Reading a minibinder's interface with a DUF1579 protein

The surface this binder covers on its target, a DUF1579 domain-containing protein, is a stretch of beta strands edged by loops, with a mix of aromatic and polar side chains. The binder is a helical miniprotein of 64 residues. Every structure and outcome here comes from computer prediction, with nothing measured in a lab.

Target sequence: MSDDTNTPAQQPQPAPNPALKSLDRLVGTWKVSGPEIDGQITFEWMEGDFFLVQHFDLDHSGHKIKGIEIIGFERGWEQLEQAADHTSSQDITSHLFDNQGSTFTYTWEVDGDTLTIWGGSKGSPAFYKGTFSADGNTNTGAWQWPGGGYESTMTRVKSE

Starting binder: MNVKEHYQYTYFNFMLFLALAQGKDDADLDRSLGGLSKEEKEAFKKDAREYYEKWLKEYELKNQ

Predicted complex (target, then binder):
Amino acid sequence: MSDDTNTPAQQPQPAPNPALKSLDRLVGTWKVSGPEIDGQITFEWMEGDFFLVQHFDLDHSGHKIKGIEIIGFERGWEQLEQAADHTSSQDITSHLFDNQGSTFTYTWEVDGDTLTIWGGSKGSPAFYKGTFSADGNTNTGAWQWPGGGYESTMTRVKSE
Amino acid sequence: MNVKEHYQYTYFNFMLFLALAQGKDDADLDRSLGGLSKEEKEAFKKDAREYYEKWLKEYELKNQ
Repeated sequence: MSDDTNTPAQQPQPAPNPALKSLDRLVGTWKVSGPEIDGQITFEWMEGDFFLVQHFDLDHSGHKIKGIEIIGFERGWEQLEQAADHTSSQDITSHLFDNQGSTFTYTWEVDGDTLTIWGGSKGSPAFYKGTFSADGNTNTGAWQWPGGGYESTMTRVKSE
Repeated sequence: MNVKEHYQYTYFNFMLFLALAQGKDDADLDRSLGGLSKEEKEAFKKDAREYYEKWLKEYELKNQ
């Protein structure tokens, strides 16, 4: 006596990869500080929770850097059907657009309390690594590259 | 070199390594160096490429 095979529920709405929840701890407004860097950033989820958006307004050694960065998983439609290995081992990536007309890409990883951001692909020689405090209200670290680096601390300005 | 000049140097080297690590071409490197003179741009690009090439060779050797 069941009557209904026309239930839309058999095609669930796409949902964000649960791995993105590792970025939840970034949400909010942060003061950025360090010997060479100063300013403010905000992180907020776009509607749908597929992408985290960073707005940044920074001064790095006297250079104003302002813009947006969009962080999440990229899915190429060409690649969805052809994956021989069906693991979800894609990296979290981002695209940055700034007030100088630059575009950059990065790879993000939160592993426990450690945030790592590689400039470009995972394993890049240019990367940030920092650690969240126990209360989650600071992340202290540095950008590093061959021959250089700078220290940077994010401190949460507002609680949610 | 004073502290301000050191930090300016660090900034430009950072921008160049970010660009090189993701395959940007010479025009994009020049954009990253926007306010520098032509001579300064060439000097920064030369240094950054030398360090990056050295790192690539070491990386390839480790991953053979």

What happens when binder serine 32 is changed to tryptophan? Predicted binding is much weaker. Ser32, in the second helix, only grazes target Phe104, and the variant cannot be placed reliably on the target. The large double ring probably lacks room.

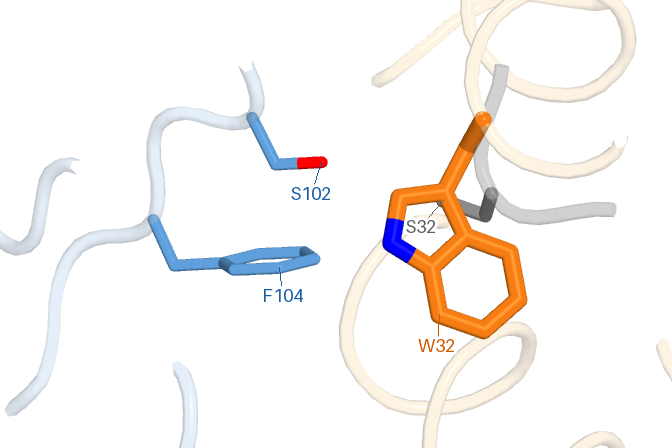
Serine 32 (gray) to tryptophan (orange), overlaid on the earlier pose, with target Ser102 and Phe104 in blue. In every panel, a dashed line is a polar contact in that particular model; a bond that most other predictions lack is treated as absent in the text.

How about tyrosine 11 to phenylalanine, in the binder's first helix? Predicted binding is about the same, so tyrosine stays. Either ring lies against target His60, His63 and Ile65, suggesting that the hydroxyl adds little.

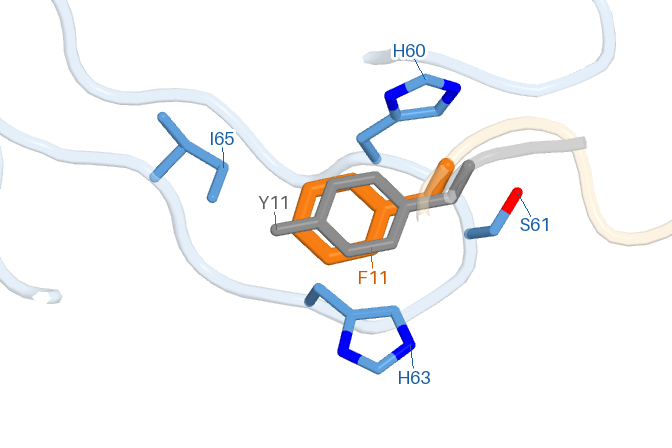
Tyrosine 11 to phenylalanine, beside target His60, His63 and Ile65.

What does mutating glutamine 22 to tyrosine do? It makes predicted binding much weaker. From the first helix, Gln22 rests on target Phe104 and hydrogen bonds to both the backbone and side chain of Thr105. The variant has no dependable pose, perhaps because a bulky ring cannot reproduce the amide's bonds.

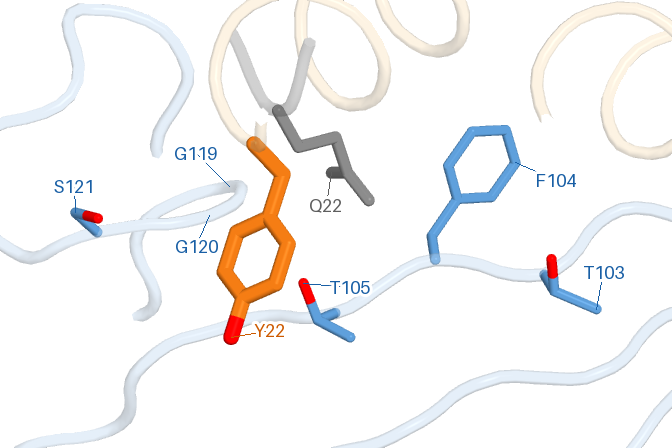
Glutamine 22 to tyrosine, near target Thr103, Phe104 and Thr105.

And phenylalanine 14 to arginine, in the same helix? Predicted binding is weaker. Phe14 nestles among target His60, Trp143, Trp145 and Tyr150, while arginine leaves the binder's placement uncertain. This aromatic cluster seems to suit a nonpolar ring better than a flexible, charged chain.

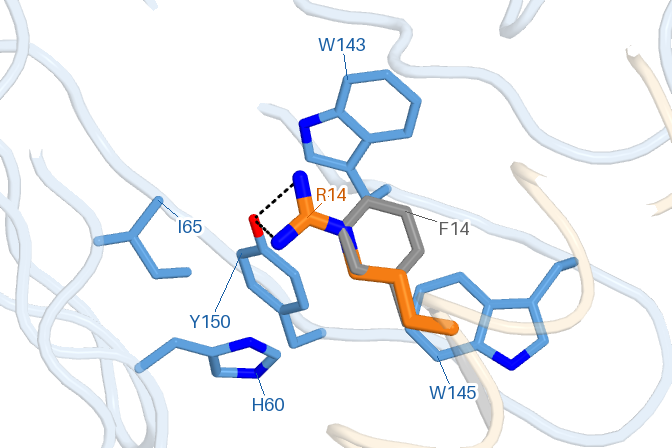
Phenylalanine 14 to arginine, among target His60, Trp143, Trp145 and Tyr150.

How does serine 32 to isoleucine fare? Predicted binding is stronger, making this the best design so far. Ile32 only brushes target Ser102 and Phe104, so direct contact explains little. It may help seat the first helix, where binder Asn13 gains a hydrogen bond to target Trp145 and binder Phe17 reaches target Ala126.

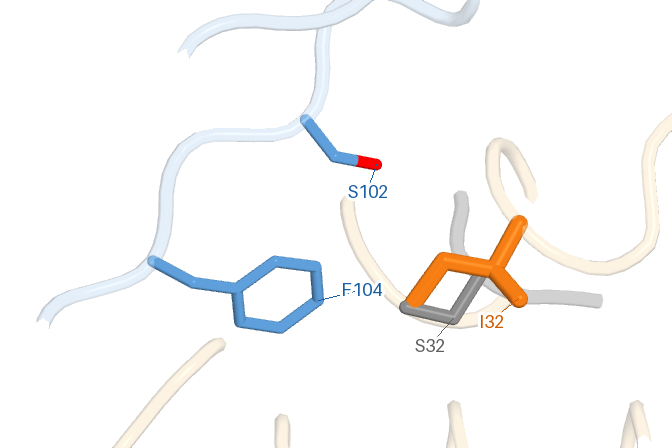
Serine 32 to isoleucine, beside target Ser102 and Phe104.

With Ile32 in place, what comes of tyrosine 11 to isoleucine? The variant has weaker predicted binding. Isoleucine keeps target His60 and reaches Tyr150, but gives up His63 and Ile65. Since phenylalanine holds both of those, a ring's breadth appears to matter.

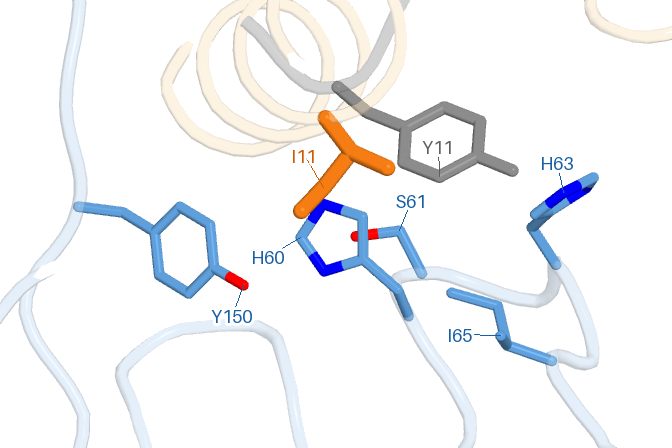
Tyrosine 11 to isoleucine, with target His60, His63, Ile65 and Tyr150.

What about methionine 15 to leucine, in the first helix? Predicted binding weakens. Both side chains meet target Phe104, but binder Tyr7 loses its backbone hydrogen bond to target Ser61. Branched leucine may seat the helix differently from pliable methionine.

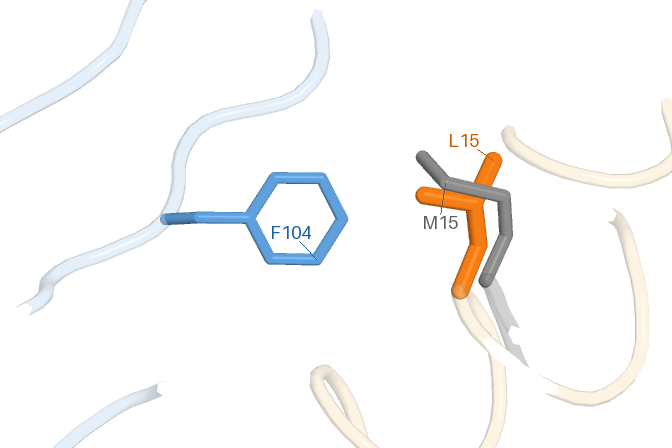
Methionine 15 to leucine, against target Phe104.

One helical turn along, what follows from leucine 18 to serine? Predicted binding is far weaker. Leu18 covers target Phe104, Tyr106 and Gly119, and the variant yields no trustworthy arrangement. Small, polar serine presumably leaves this largely hydrophobic patch unfilled.

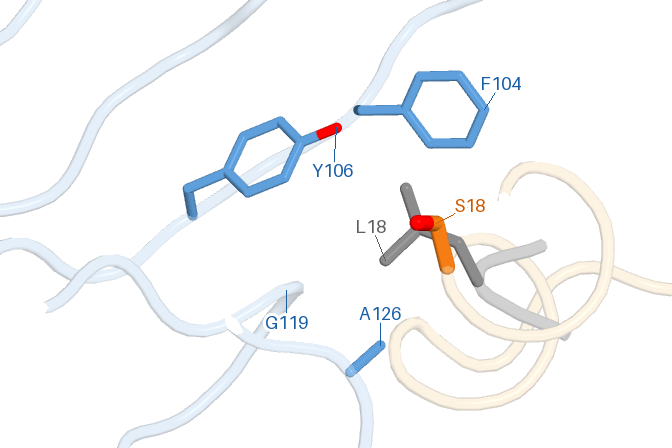
Leucine 18 to serine, with target Phe104, Tyr106 and Gly119.

In the third helix, what is the effect of tryptophan 55 to methionine? Weaker binding is predicted. Methionine still touches target Pro125 and Pro146, but binder Tyr51 loses contact with Pro146. Prolines stack well on flat aromatic faces, which may be tryptophan's advantage.

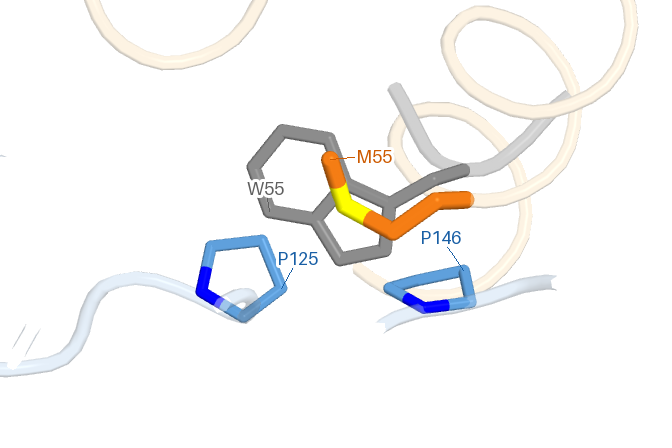
Tryptophan 55 to methionine, beside target Pro125 and Pro146.

What if alanine 21 to leucine is paired with arginine 31 to asparagine? Predicted binding is stronger, and both join the best design so far. In the first helix, Leu21 reaches target Pro125, where alanine had no lasting contact. In the second, Asn31 merely skims target Gln100, whereas arginine lay against Gln100 and Gly101 and hydrogen bonded to Ser102. The added hydrophobic contact may help, but neither mutation can be credited alone.

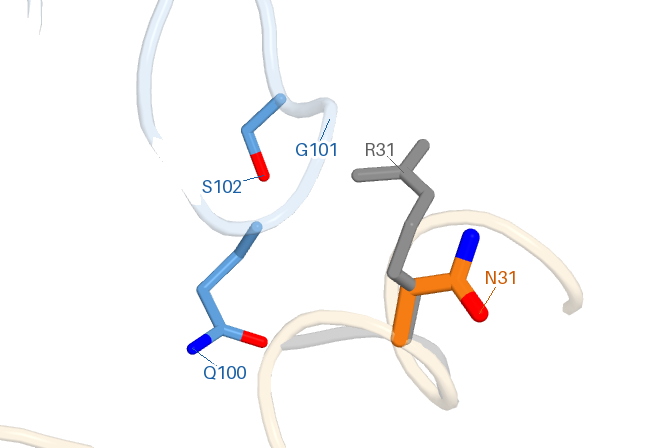
Arginine 31 to asparagine, near target Gln100, Gly101 and Ser102.

How does the first helix respond to alanine 19 to tyrosine? Predicted binding becomes much weaker. Ala19 has only glancing contact with target Phe104, and with tyrosine the complex cannot be modelled with confidence. The space may admit only a small side chain.

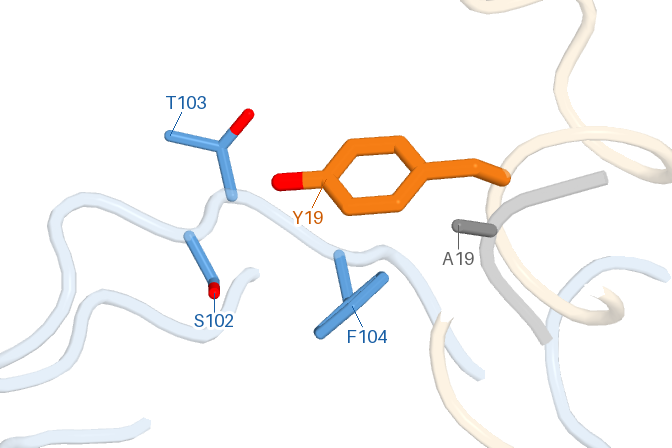
Alanine 19 to tyrosine, near target Ser102, Thr103 and Phe104.

What about glutamate 53 to asparagine, in the third helix? Predicted binding is essentially unchanged, and glutamate stays. Neither residue keeps in touch with the target, which probably explains why removing the charge matters so little.

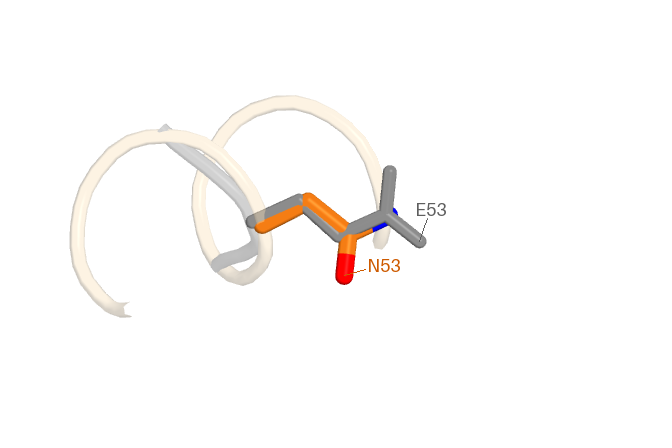
Glutamate 53 to asparagine, with no target residue close enough to draw.

What comes of combining glutamine 8 to lysine with phenylalanine 14 to serine? Predicted binding is far weaker. Gln8, in the binder's opening loop, had hydrogen bonded to target His63, and Phe14 had sat against target Trp143, Trp145 and Tyr150. Neither replacement holds a contact, and the binder shifts. Losing the ring is a plausible cause, given the arginine variant, though lysine may contribute.

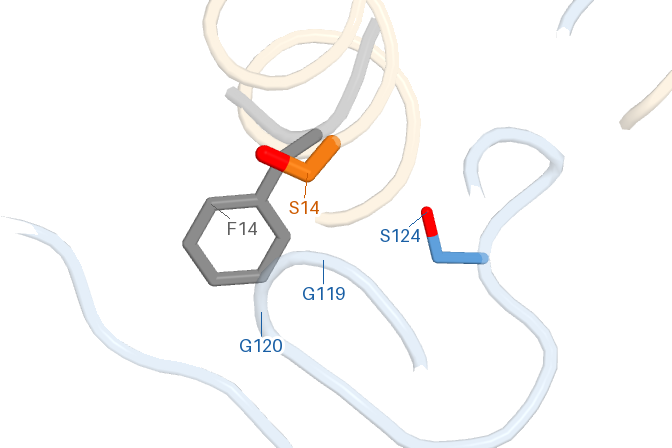
Phenylalanine 14 to serine, with the old binder overlaid on the new pose near target Gly119, Gly120 and Ser124.

And glutamine 22 to serine together with asparagine 31 to leucine? This pair gives much weaker predicted binding. Ser22 retains target Phe104 and the bond to Thr105's backbone, but no longer nestles against that threonine. Position 31 still just grazes target Gln100. Farther away, binder Tyr7 and Thr10 lose contacts with target Pro35, Glu36 and Ser61. The two mutations' effects cannot be separated.

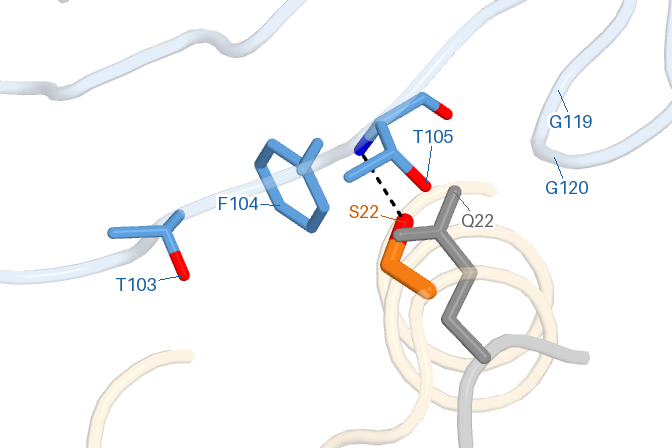
Glutamine 22 to serine, beside target Thr103, Phe104 and Thr105.

In the opening loop, what does tyrosine 7 to proline do? Predicted binding is much stronger, and this becomes the best design so far. Tyrosine leaned on target Pro35, Glu36 and Ser61, with a backbone hydrogen bond to Ser61, which proline hardly touches. However, binder Gln8 now rests on target Ser61, while binder Thr10 hydrogen bonds to target Glu36 and meets Tyr150. Proline's restricted backbone may organize the start of the helix and bring these neighbours into position.

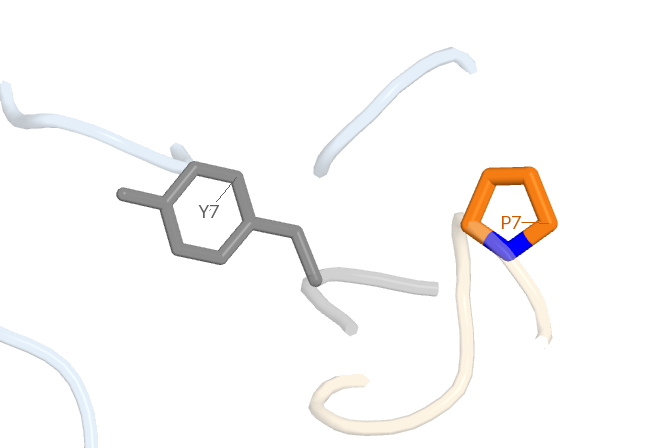
Tyrosine 7 to proline, with the old binder overlaid on the new pose and no target residue near enough to draw.

Next door, how does glutamine 8 to leucine fare? Predicted binding holds about level, and glutamine stays. Leucine keeps the contacts with target Ser61 and His63 without the hydrogen bond to Ser61's backbone, so that bond looks dispensable.

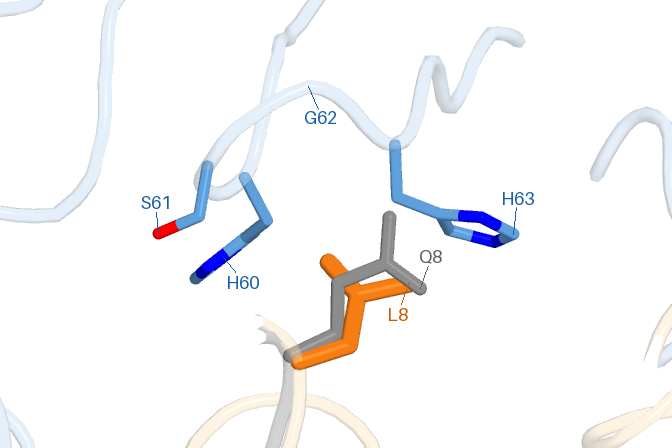
Glutamine 8 to leucine, beside target Ser61 and His63.

What happens with tyrosine 51 to histidine, in the third helix? There is little change in predicted binding, so tyrosine is kept. Tyr51 lies on target Pro146 and Gly147, and the smaller ring retains only Gly147. Binder Asn13 trades its hydrogen bond with target Trp145 for one with Gly147's backbone, suggesting an adaptable edge.

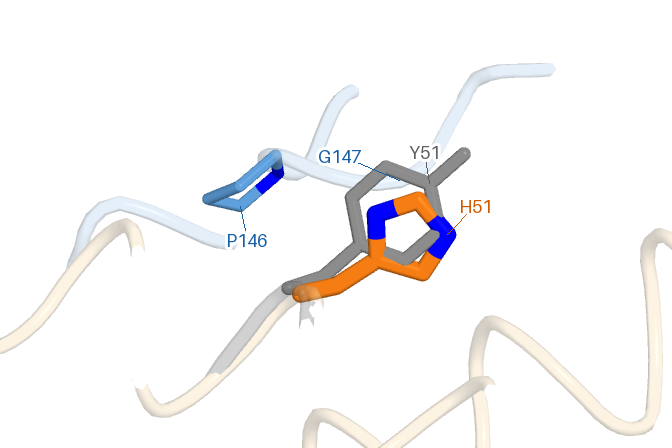
Tyrosine 51 to histidine, next to target Pro146 and Gly147.

What is the effect of proline 7 to isoleucine? Predicted binding is much weaker. Unlike proline, isoleucine presses against target Pro35 and Glu36, as tyrosine did, and binder Thr10 loses both its packing and its hydrogen bond with Glu36. This supports the idea that proline works by positioning its neighbours.

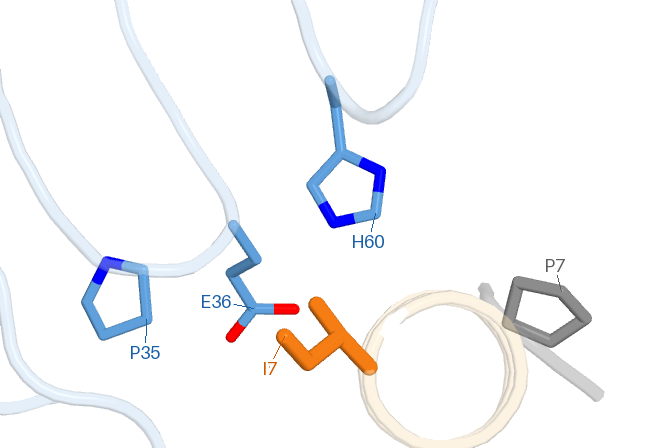
Proline 7 to isoleucine, with the old binder overlaid on the new pose near target Pro35, Glu36 and His60.

How about tyrosine 51 to asparagine? Predicted binding is about the same, and tyrosine remains. Asparagine replaces the ring's contacts on target Pro146 and Gly147 with a hydrogen bond to Pro146's backbone, apparently an even trade.

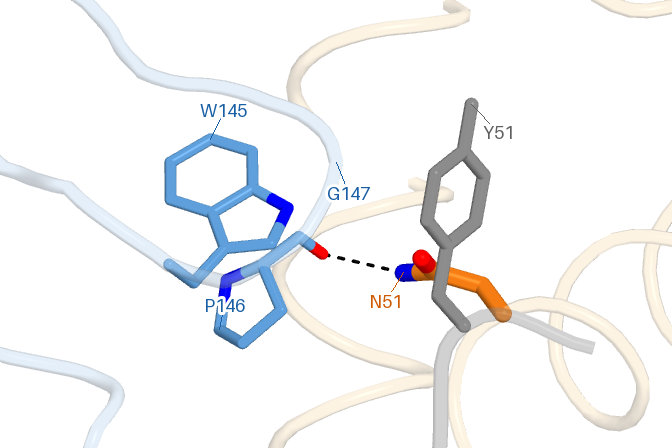
Tyrosine 51 to asparagine, near target Trp145, Pro146 and Gly147.

The best design overall carries tyrosine 7 to proline, alanine 21 to leucine, arginine 31 to asparagine and serine 32 to isoleucine. Its predicted binding is much stronger than the starting binder's, and its interface is modelled with confidence.

Final binder: MNVKEHPQYTYFNFMLFLALLQGKDDADLDNILGGLSKEEKEAFKKDAREYYEKWLKEYELKNQ

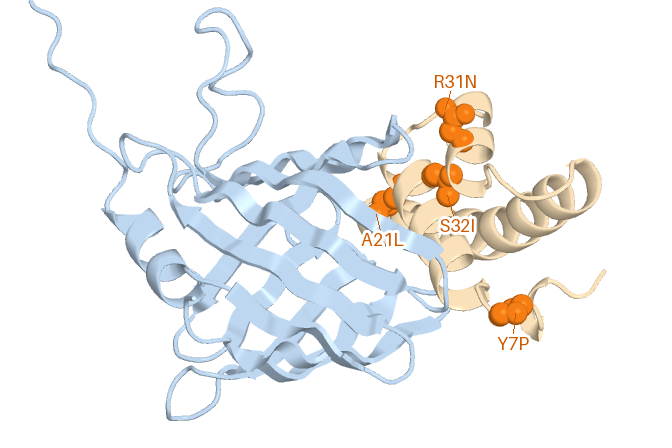
The final complex, with the target pale blue, the binder pale orange and side chains that differ from the start as orange spheres.

For this target, the predictions favor a helix that lays a hydrophobic face across the strands. That means a ring at binder position 11 for target His60, His63 and Ile65, and phenylalanine at 14 for target Trp143, Trp145 and Tyr150. Around target Phe104, they favor methionine at 15, leucine at 18 and glutamine at 22, which also hydrogen bonds to target Thr105. Binder Phe17, Leu21 and Trp55 together cover target Pro125 and Pro146, with tryptophan preferred to methionine at 55.

Positions with little direct contact matter too: the predictions favor proline at 7 and isoleucine at 32, while tolerating leucine at 8, histidine or asparagine at 51, and asparagine at 53. They argue against bulky aromatics at 19, 22 and 32, and against putting a polar or charged side chain in place of binder Phe14 or Leu18.